# Side-chain choices in a minibinder against UPF0146 protein DSN99_02505

The target is UPF0146 protein DSN99_02505, from Archaeoglobi.

Target sequence: MINLVLQLVEFIATRYKKVAEIGIGKNTLVAERLMEKGVKVVATDLKPVKTNVEFYIDDILNPKIEIYREAELVYSIRPPPELFSAIKMLAERIYADCLIKPLYGDYADGELVNYKGLSFYFWKIKNKHGCKTVSD

Starting minibinder sequence: MTIEEIIEAEIAYHKQLIKDLKENAGNYSKKEFEFLMDSWSFEIGDLDDLLERVKYKSQGLTHHQYLAANQ

Here is the predicted structure of the unmutated complex.
């Protein structure tokens, strides 16, 4: 039996200190669990959301980049497929990794990762563009 | 039943599971309670987003157009 919330939170919290959730919607559980583990979370949506998470109204199709600039990961849970490209482009612009947990049946062009039974699409961007990368 | 009505019934079913869990919280360890609560809340999120997809697709709208129409 797999707790998908637990696995997603574990994957993110063990790898990133500052993250952005795109399209948080009504289900703020992942963001709240991340904050409990000391991760700094900023969240956005097109509609106002009642939440204790640091939140801004923003349209990912025309994003205010300053909201996201500190994020090491941009992630989204069940976004409409027409937004996948925009979410990935935001991550690329700020040199953050990108994670999309899709609604069942949706597909993306990222690496399909299975983390302890949880599947999601992942793009490793953060250190590809010559930021403080140390060669192994 | 329409596909929308089927999805709405599944949402209601999972909401009832959460209500029953809360009313019977004493029957579960903290770990069991949190596991079930998290699992059923995530399922409702999946169903809510699927329902929204069905609604805007059935109207020939983009998600953005649908949200604007339902403010």
């Amino acid at each position: 039996m797999i707790n998908l919330v637990l696995q997603l939170v574990e994957f993110i919290a063990t790898r990133y200190k500052k993250v952005a959730e795109i399209g948080i919607g009504k289900n703020t559980l992942v963001a709240e669990r991340l904050m409990e583990k000391g991760v700094k979370v900023v969240a956005t949506d097109l509609k106002p959301v009642k939440t204790n998470v640091e939140f801004y109204i923003d349209d990912i199709l025309n994003p205010k980049i300053e909201i996201y600039r500190e994020a090491e990961l941009v992630y989204s849970i069940r976004p409409p497929p027409e937004l996948f490209s925009a979410i990935k482009m935001l991550a690329e612009r700020i040199y953050a990794d990108c994670l999309i947990k899709p609604l069942y049946g949706d597909y993306a062009d990222g690496e399909l990762v299975n983390y302890k039974g949880l599947s999601f699409y992942f793009w490793k961007i953060k250190n590809k563009h010559g930021c403080k990368t140390v060669s192994d | 039943m329409t596909i929308e009505e089927i999805i709405e019934a599944e949402i209601a079913y999972h909401k009832q599971l959460i209500k029953d869990l809360k009313e019977n919280a004493g029957n579960y360890s903290k770990k069991e309670f949190e596991f079930l609560m998290d699992s059923w809340s995530f399922e409702i999120g999946d169903l809510d987003d699927l329902l929204e997809r069905v609604k805007y697709k059935s109207q020939g709208l983009t998600h953005h157009q649908y949200l604007a129409a339902n403010q």

All structures and outcomes described here are computed predictions, plausible but untested by experiment.

## F42Q

Q: In the starting design, the first baseline, F42 on the binder's second helix rests against target L4, V5 and I77. What does F42Q do?

A: It is expected to reduce affinity. The variant has no reliable modelled placement, but a polar amide probably suits these hydrophobic neighbours poorly.

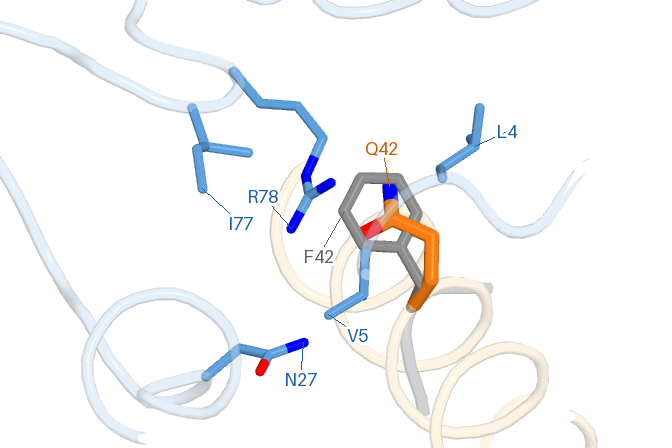
F42Q near target L4, V5 and I77, with the old side chain gray, the new one orange and target residues blue. Each close-up shows one of several predicted models, with close polar atoms joined by dashes; the discussion ignores those that don't recur across predictions.

## F42I

Q: F42I puts a branched hydrophobic side chain where the ring meets target L4, V5 and I77. How does it fare?

A: The mutation is predicted to be very damaging, and no convincing binding arrangement emerges. Hydrophobicity alone seems insufficient; isoleucine may lack the ring's reach and flat shape.

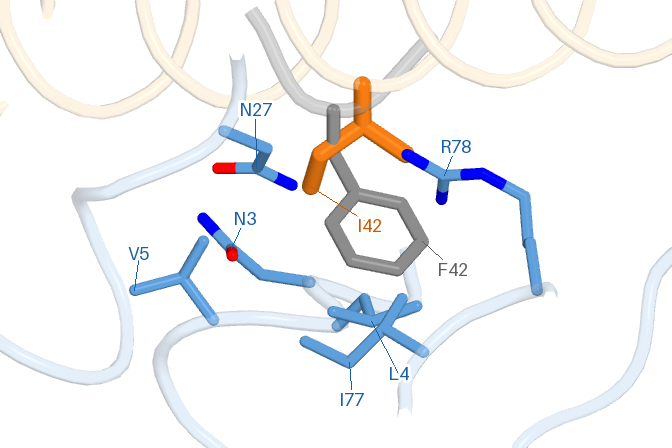
F42I beside target L4, V5 and I77.

## Y56N

Q: Binder Y56, on the second helix, only grazes target P80 and E82. What follows from Y56N?

A: Affinity is expected to fall, and the binder's position becomes uncertain. Tyrosine's faint contacts do not explain the loss.

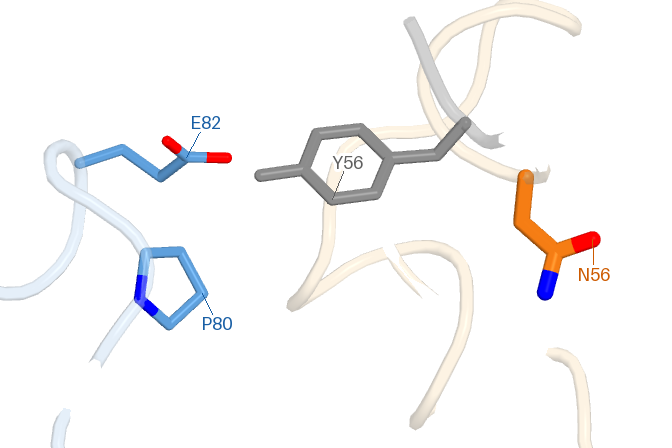
Y56N beside target P80 and E82.

## F42Y

Q: F42Y adds a hydroxyl to the binder ring touching target L4, V5 and I77. What is the effect?

A: It is predicted to be tolerated, without a gain, so the baseline stays. Tyrosine keeps target L4 and V5 and trades I77 for a hydrogen bond to R78, while binder F35 loses target I2. These changes may cancel.

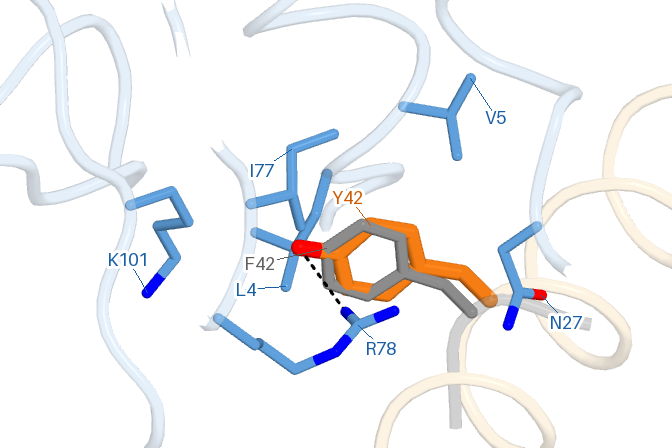
F42Y among target L4, V5, I77 and R78.

## D46L

Q: On the second helix, binder D46 lies against target R78 and forms a salt bridge with it. How does D46L compare?

A: The swap is predicted to be harmless, though it is not kept. Leucine still touches R78, and binder R53 gains target L103 as contacts with target I2, V5 and I77 lapse. Nonpolar packing may make up for the missing charge pair.

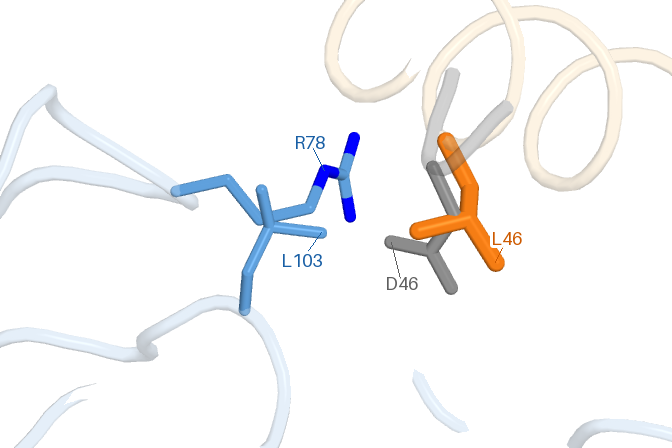
D46L beside target R78 and L103.

## D49W

Q: One turn along, binder D49 also touches target R78 and pairs with its charge. What happens with D49W?

A: This variant is predicted to be harmful and has no dependable docked structure. The indole's bulk, the lost charge or both could be responsible.

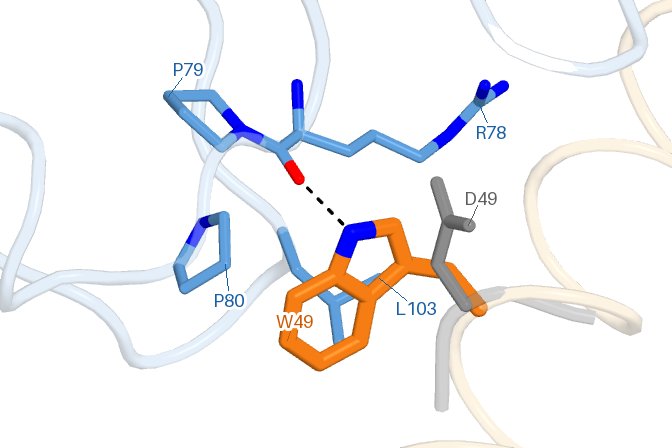
D49W near target R78, P80 and L103.

## Y56Q+H64M

Q: Binder Y56 brushes target P80 and E82, while H64 on the third helix contacts target L46. What does Y56Q+H64M do?

A: The pair is expected to reduce affinity, with no trustworthy placement to inspect. Given Y56N, removing tyrosine may contribute, but neither mutation is tested alone.

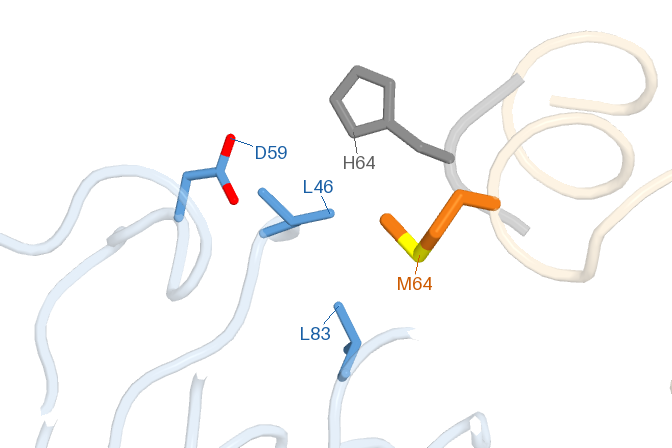
H64M near target L46, D59 and L83.

## D46W+D49W

Q: D46W+D49W replaces both binder aspartates that form salt bridges with target R78. What is the result?

A: It is predicted to be severely damaging, and the binding geometry is unresolved. Two indoles probably crowd the arginine while depriving it of both charge partners.

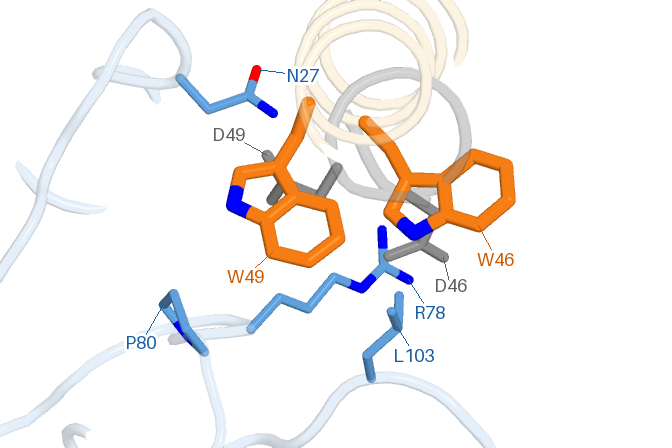
D46W+D49W around target R78, with N27, P80 and L103.

## S41N

Q: Binder S41, on the second helix, makes a backbone hydrogen bond with target N27. How does S41N fare?

A: Affinity is expected to stay about level, and serine is retained. Asparagine only skims target N27 and L29, which suggests that the hydrogen bond is dispensable.

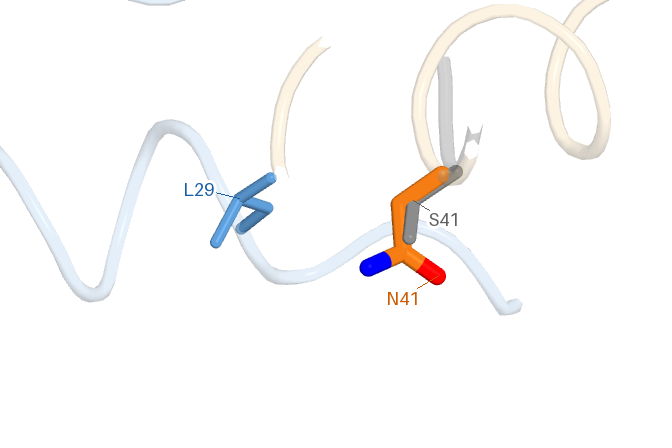
S41N beside target L29.

## F35W

Q: Early in the second helix, binder F35 lies against target M1, I2 and N3. What does F35W change?

A: The larger ring is predicted to be tolerated, and the baseline is unchanged. Tryptophan meets the same residues, so its extra surface apparently finds little to do.

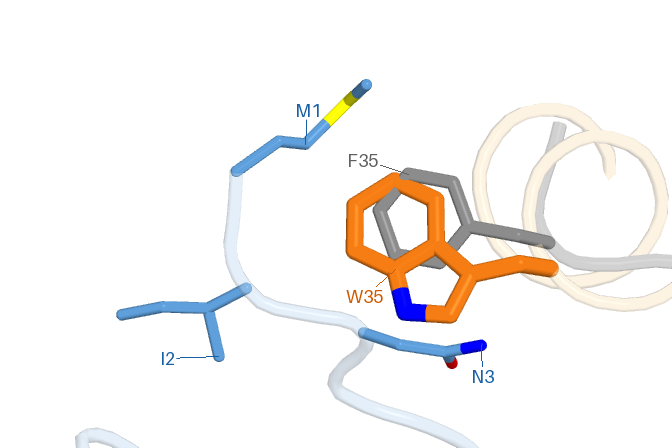
F35W alongside target M1, I2 and N3.

## F42W

Q: F42W enlarges the binder ring that contacts target L4, V5 and I77. What follows?

A: It is expected to enhance affinity greatly and becomes the baseline. Tryptophan keeps target L4 and V5 and reaches L8 and K101 in place of I77. Its broad face probably fills this largely hydrophobic site more completely. Elsewhere, binder D38 gains target N3, binder H64 gains a backbone hydrogen bond with target E82, and binder F35 loses target I2.

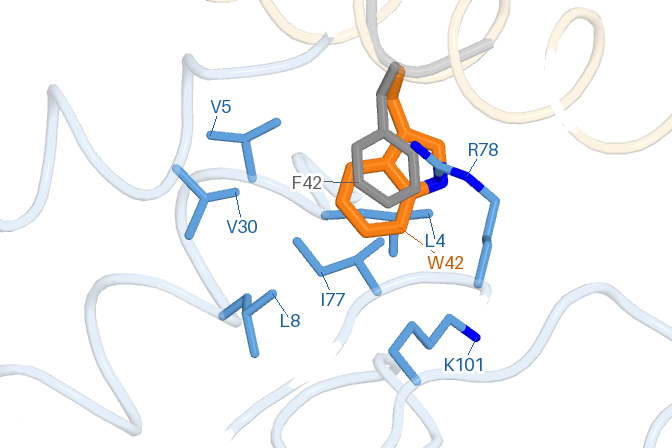
F42W among target L4, V5, L8, I77 and K101.

## D49L

Q: With W42 in place, binder D49 still forms its salt bridge with target R78. How does D49L compare?

A: The mutation is predicted to be harmful. Leucine still touches R78, and a backbone hydrogen bond with that arginine passes from binder G45 to W42. Binder D46 gains target L103, but binder R53 loses target P81. A fairly bulky, uncharged group may fit poorly here.

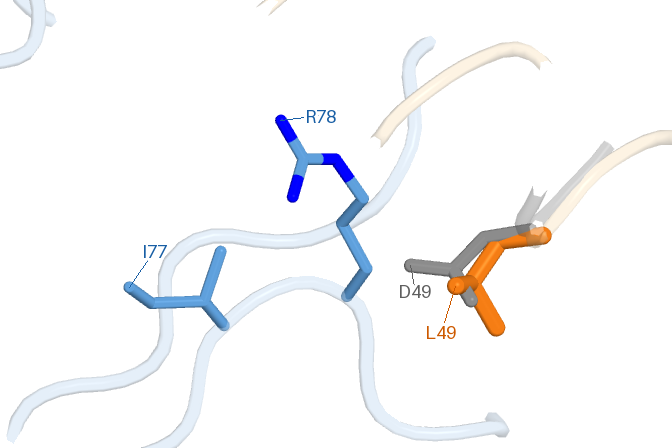
D49L beside target I77 and R78.

## F35S+L67D

Q: Binder F35 now contacts target M1 and N3, and L67 on the third helix rests on target L46. What does F35S+L67D do?

A: Together they are expected to reduce affinity. Serine hardly reaches N3, and aspartate leaves L46 for a salt bridge with target K47. Binder R53 also loses target P81, and binder H64 its bond with target E82. The charge pair seemingly cannot repay these losses, though neither mutation can be blamed individually.

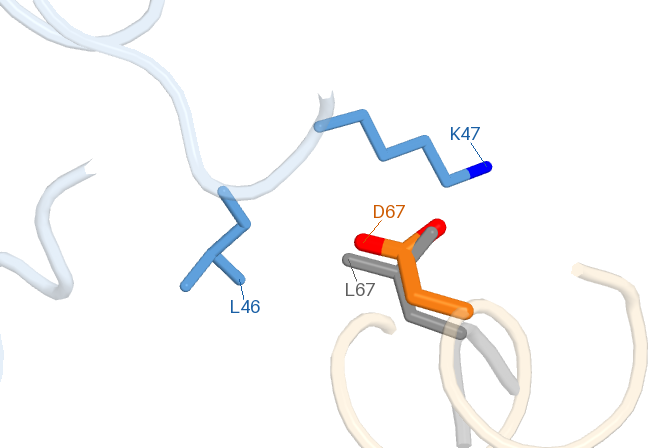
L67D beside target L46 and K47.

## M37F

Q: Binder M37, on the second helix, has no lasting contact with the target. What is the effect of M37F?

A: It is predicted to be advantageous and joins F42W in the baseline. The ring settles against target L29, probably burying more hydrophobic surface. Binder S41 loses its hydrogen bond with target N27, again at little apparent cost.

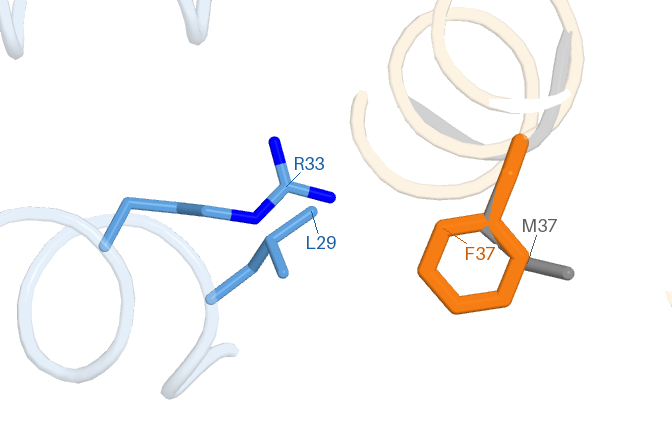
M37F near target L29 and R33.

## F35D+H64N

Q: Binder F35 touches target M1 and N3, and binder H64 has a backbone hydrogen bond with target E82. How does F35D+H64N fare?

A: The pair is predicted to be harmless but is not carried forward. Aspartate hydrogen-bonds to N3, while asparagine only brushes target L61 and E82. New contacts, from binder S39 to target M1 and binder W42 to target L118, may help offset the losses.

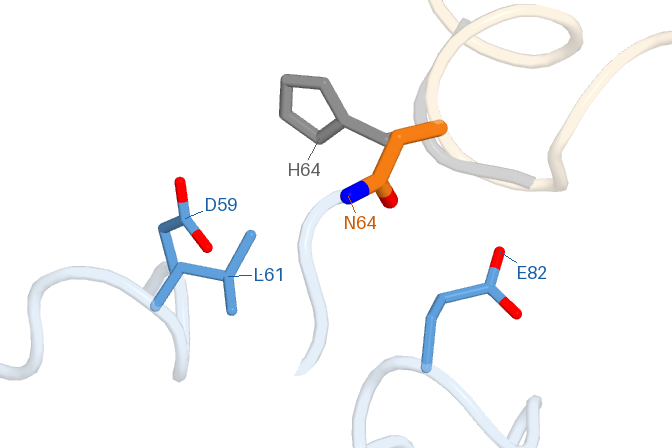
H64N near target D59, L61 and E82.

## R53N

Q: Late in the second helix, binder R53 lies along target P81 and L103 and forms a salt bridge with D106. What happens with R53N?

A: Affinity is expected to drop. Asparagine keeps only L103, although binder S41 regains its bond with target N27. The short, neutral side chain probably cannot replace arginine's reach and charge.

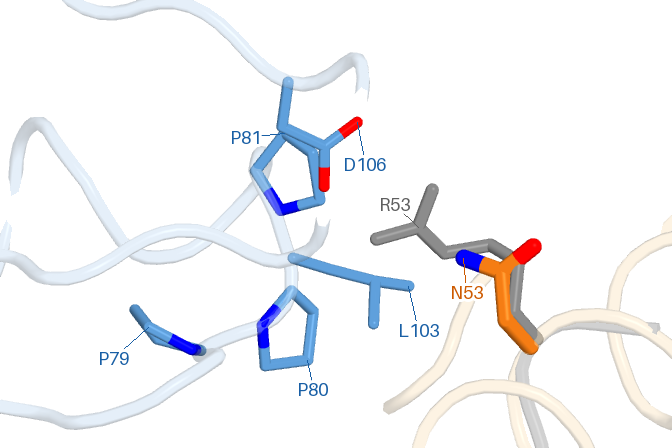
R53N near target P81, L103 and D106.

## D49A+L67V

Q: Binder D49 pairs with target R78, and binder L67 contacts target L46. What does shortening both through D49A+L67V do?

A: The combination is predicted to be helpful, and both mutations enter the baseline. Alanine touches target R78 and L103, and valine touches target L46 and K47. Binder W42 now meets R78 and takes over the backbone hydrogen bond from G45, while binder S41 bonds to target N27 again.

Smaller side chains may allow a closer fit, but the credit cannot be divided. D49L causes the same switch at R78 and fares worse than its baseline, so that switch alone is an unlikely explanation.

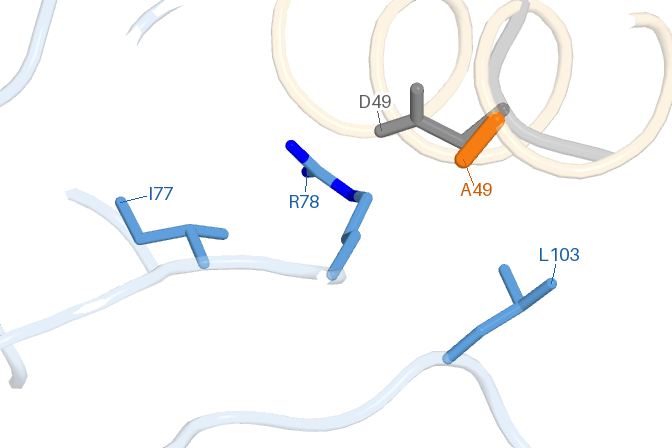
D49A near target I77, R78 and L103.

## D38W

Q: On the second helix, binder D38 touches target N3 and V5, hydrogen-bonds to N3 and forms a salt bridge with R33. How does D38W compare?

A: It is predicted to be damaging. Tryptophan spreads over target N3, V5, L6 and L29, but both polar links disappear, and binder D46 loses target L103. The added packing is probably worth less than what it displaces.

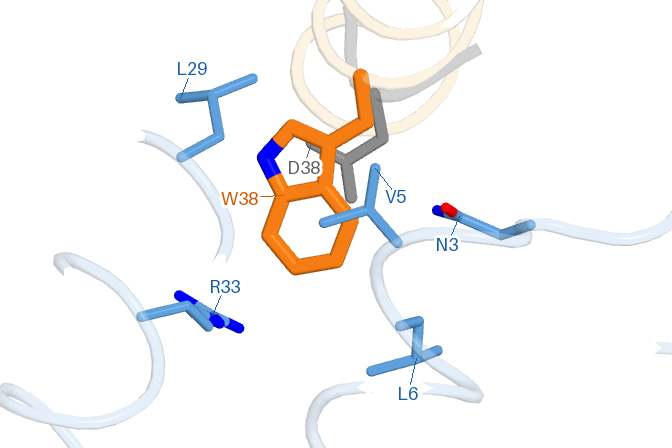
D38W among target N3, V5, L6, L29 and R33.

## L50F

Q: Binder L50, on the second helix, sits against target L103. What follows from L50F?

A: Little change in affinity is expected, and leucine stays. Phenylalanine also contacts L103, while binder D46 loses it, so the ring seems to add no useful packing overall.

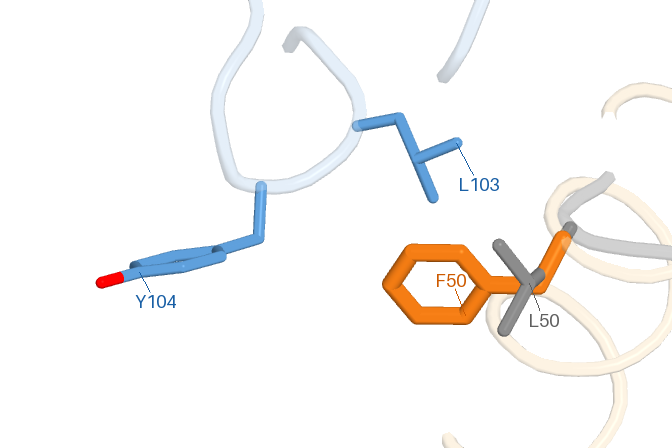
L50F beside target L103 and Y104.

## M37F+F42W+D49A+L67V

The best design overall carries these four mutations. Its interface is modelled with confidence, and it is expected to bind far more strongly than the starting design.

Final sequence: MTIEEIIEAEIAYHKQLIKDLKENAGNYSKKEFEFLFDSWSWEIGDLDALLERVKYKSQGLTHHQYVAANQ

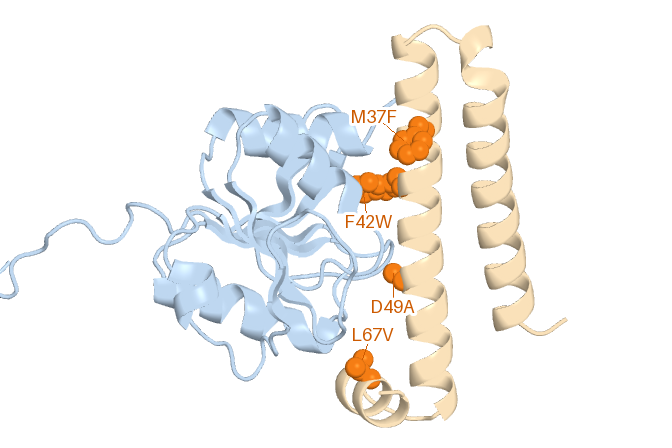
The final complex, with the target pale blue, the binder pale orange and the side chains from M37F+F42W+D49A+L67V as orange spheres.

## What this target wants from a binder

The predictions favor an interface carried mainly by the binder's second helix. Position 42 needs an aromatic ring, preferably tryptophan, against target L4, V5, L8, R78 and K101. Phenylalanine at 37 adds packing on target L29. Binder D38 and R53 supply charge partners for target R33 and D106, respectively. Alanine at 49, beside target R78, is favored together with valine at 67, beside target L46 and K47.

Binder positions 35, 41, 46 and 50 allow some variation, though larger rings at 35 and 50 bring no predicted gain. The predictions argue against glutamine or isoleucine at 42, leucine or tryptophan at 49, tryptophan at 38, asparagine at 53, and F35S+L67D. They also favor keeping Y56, despite its light contact with the target.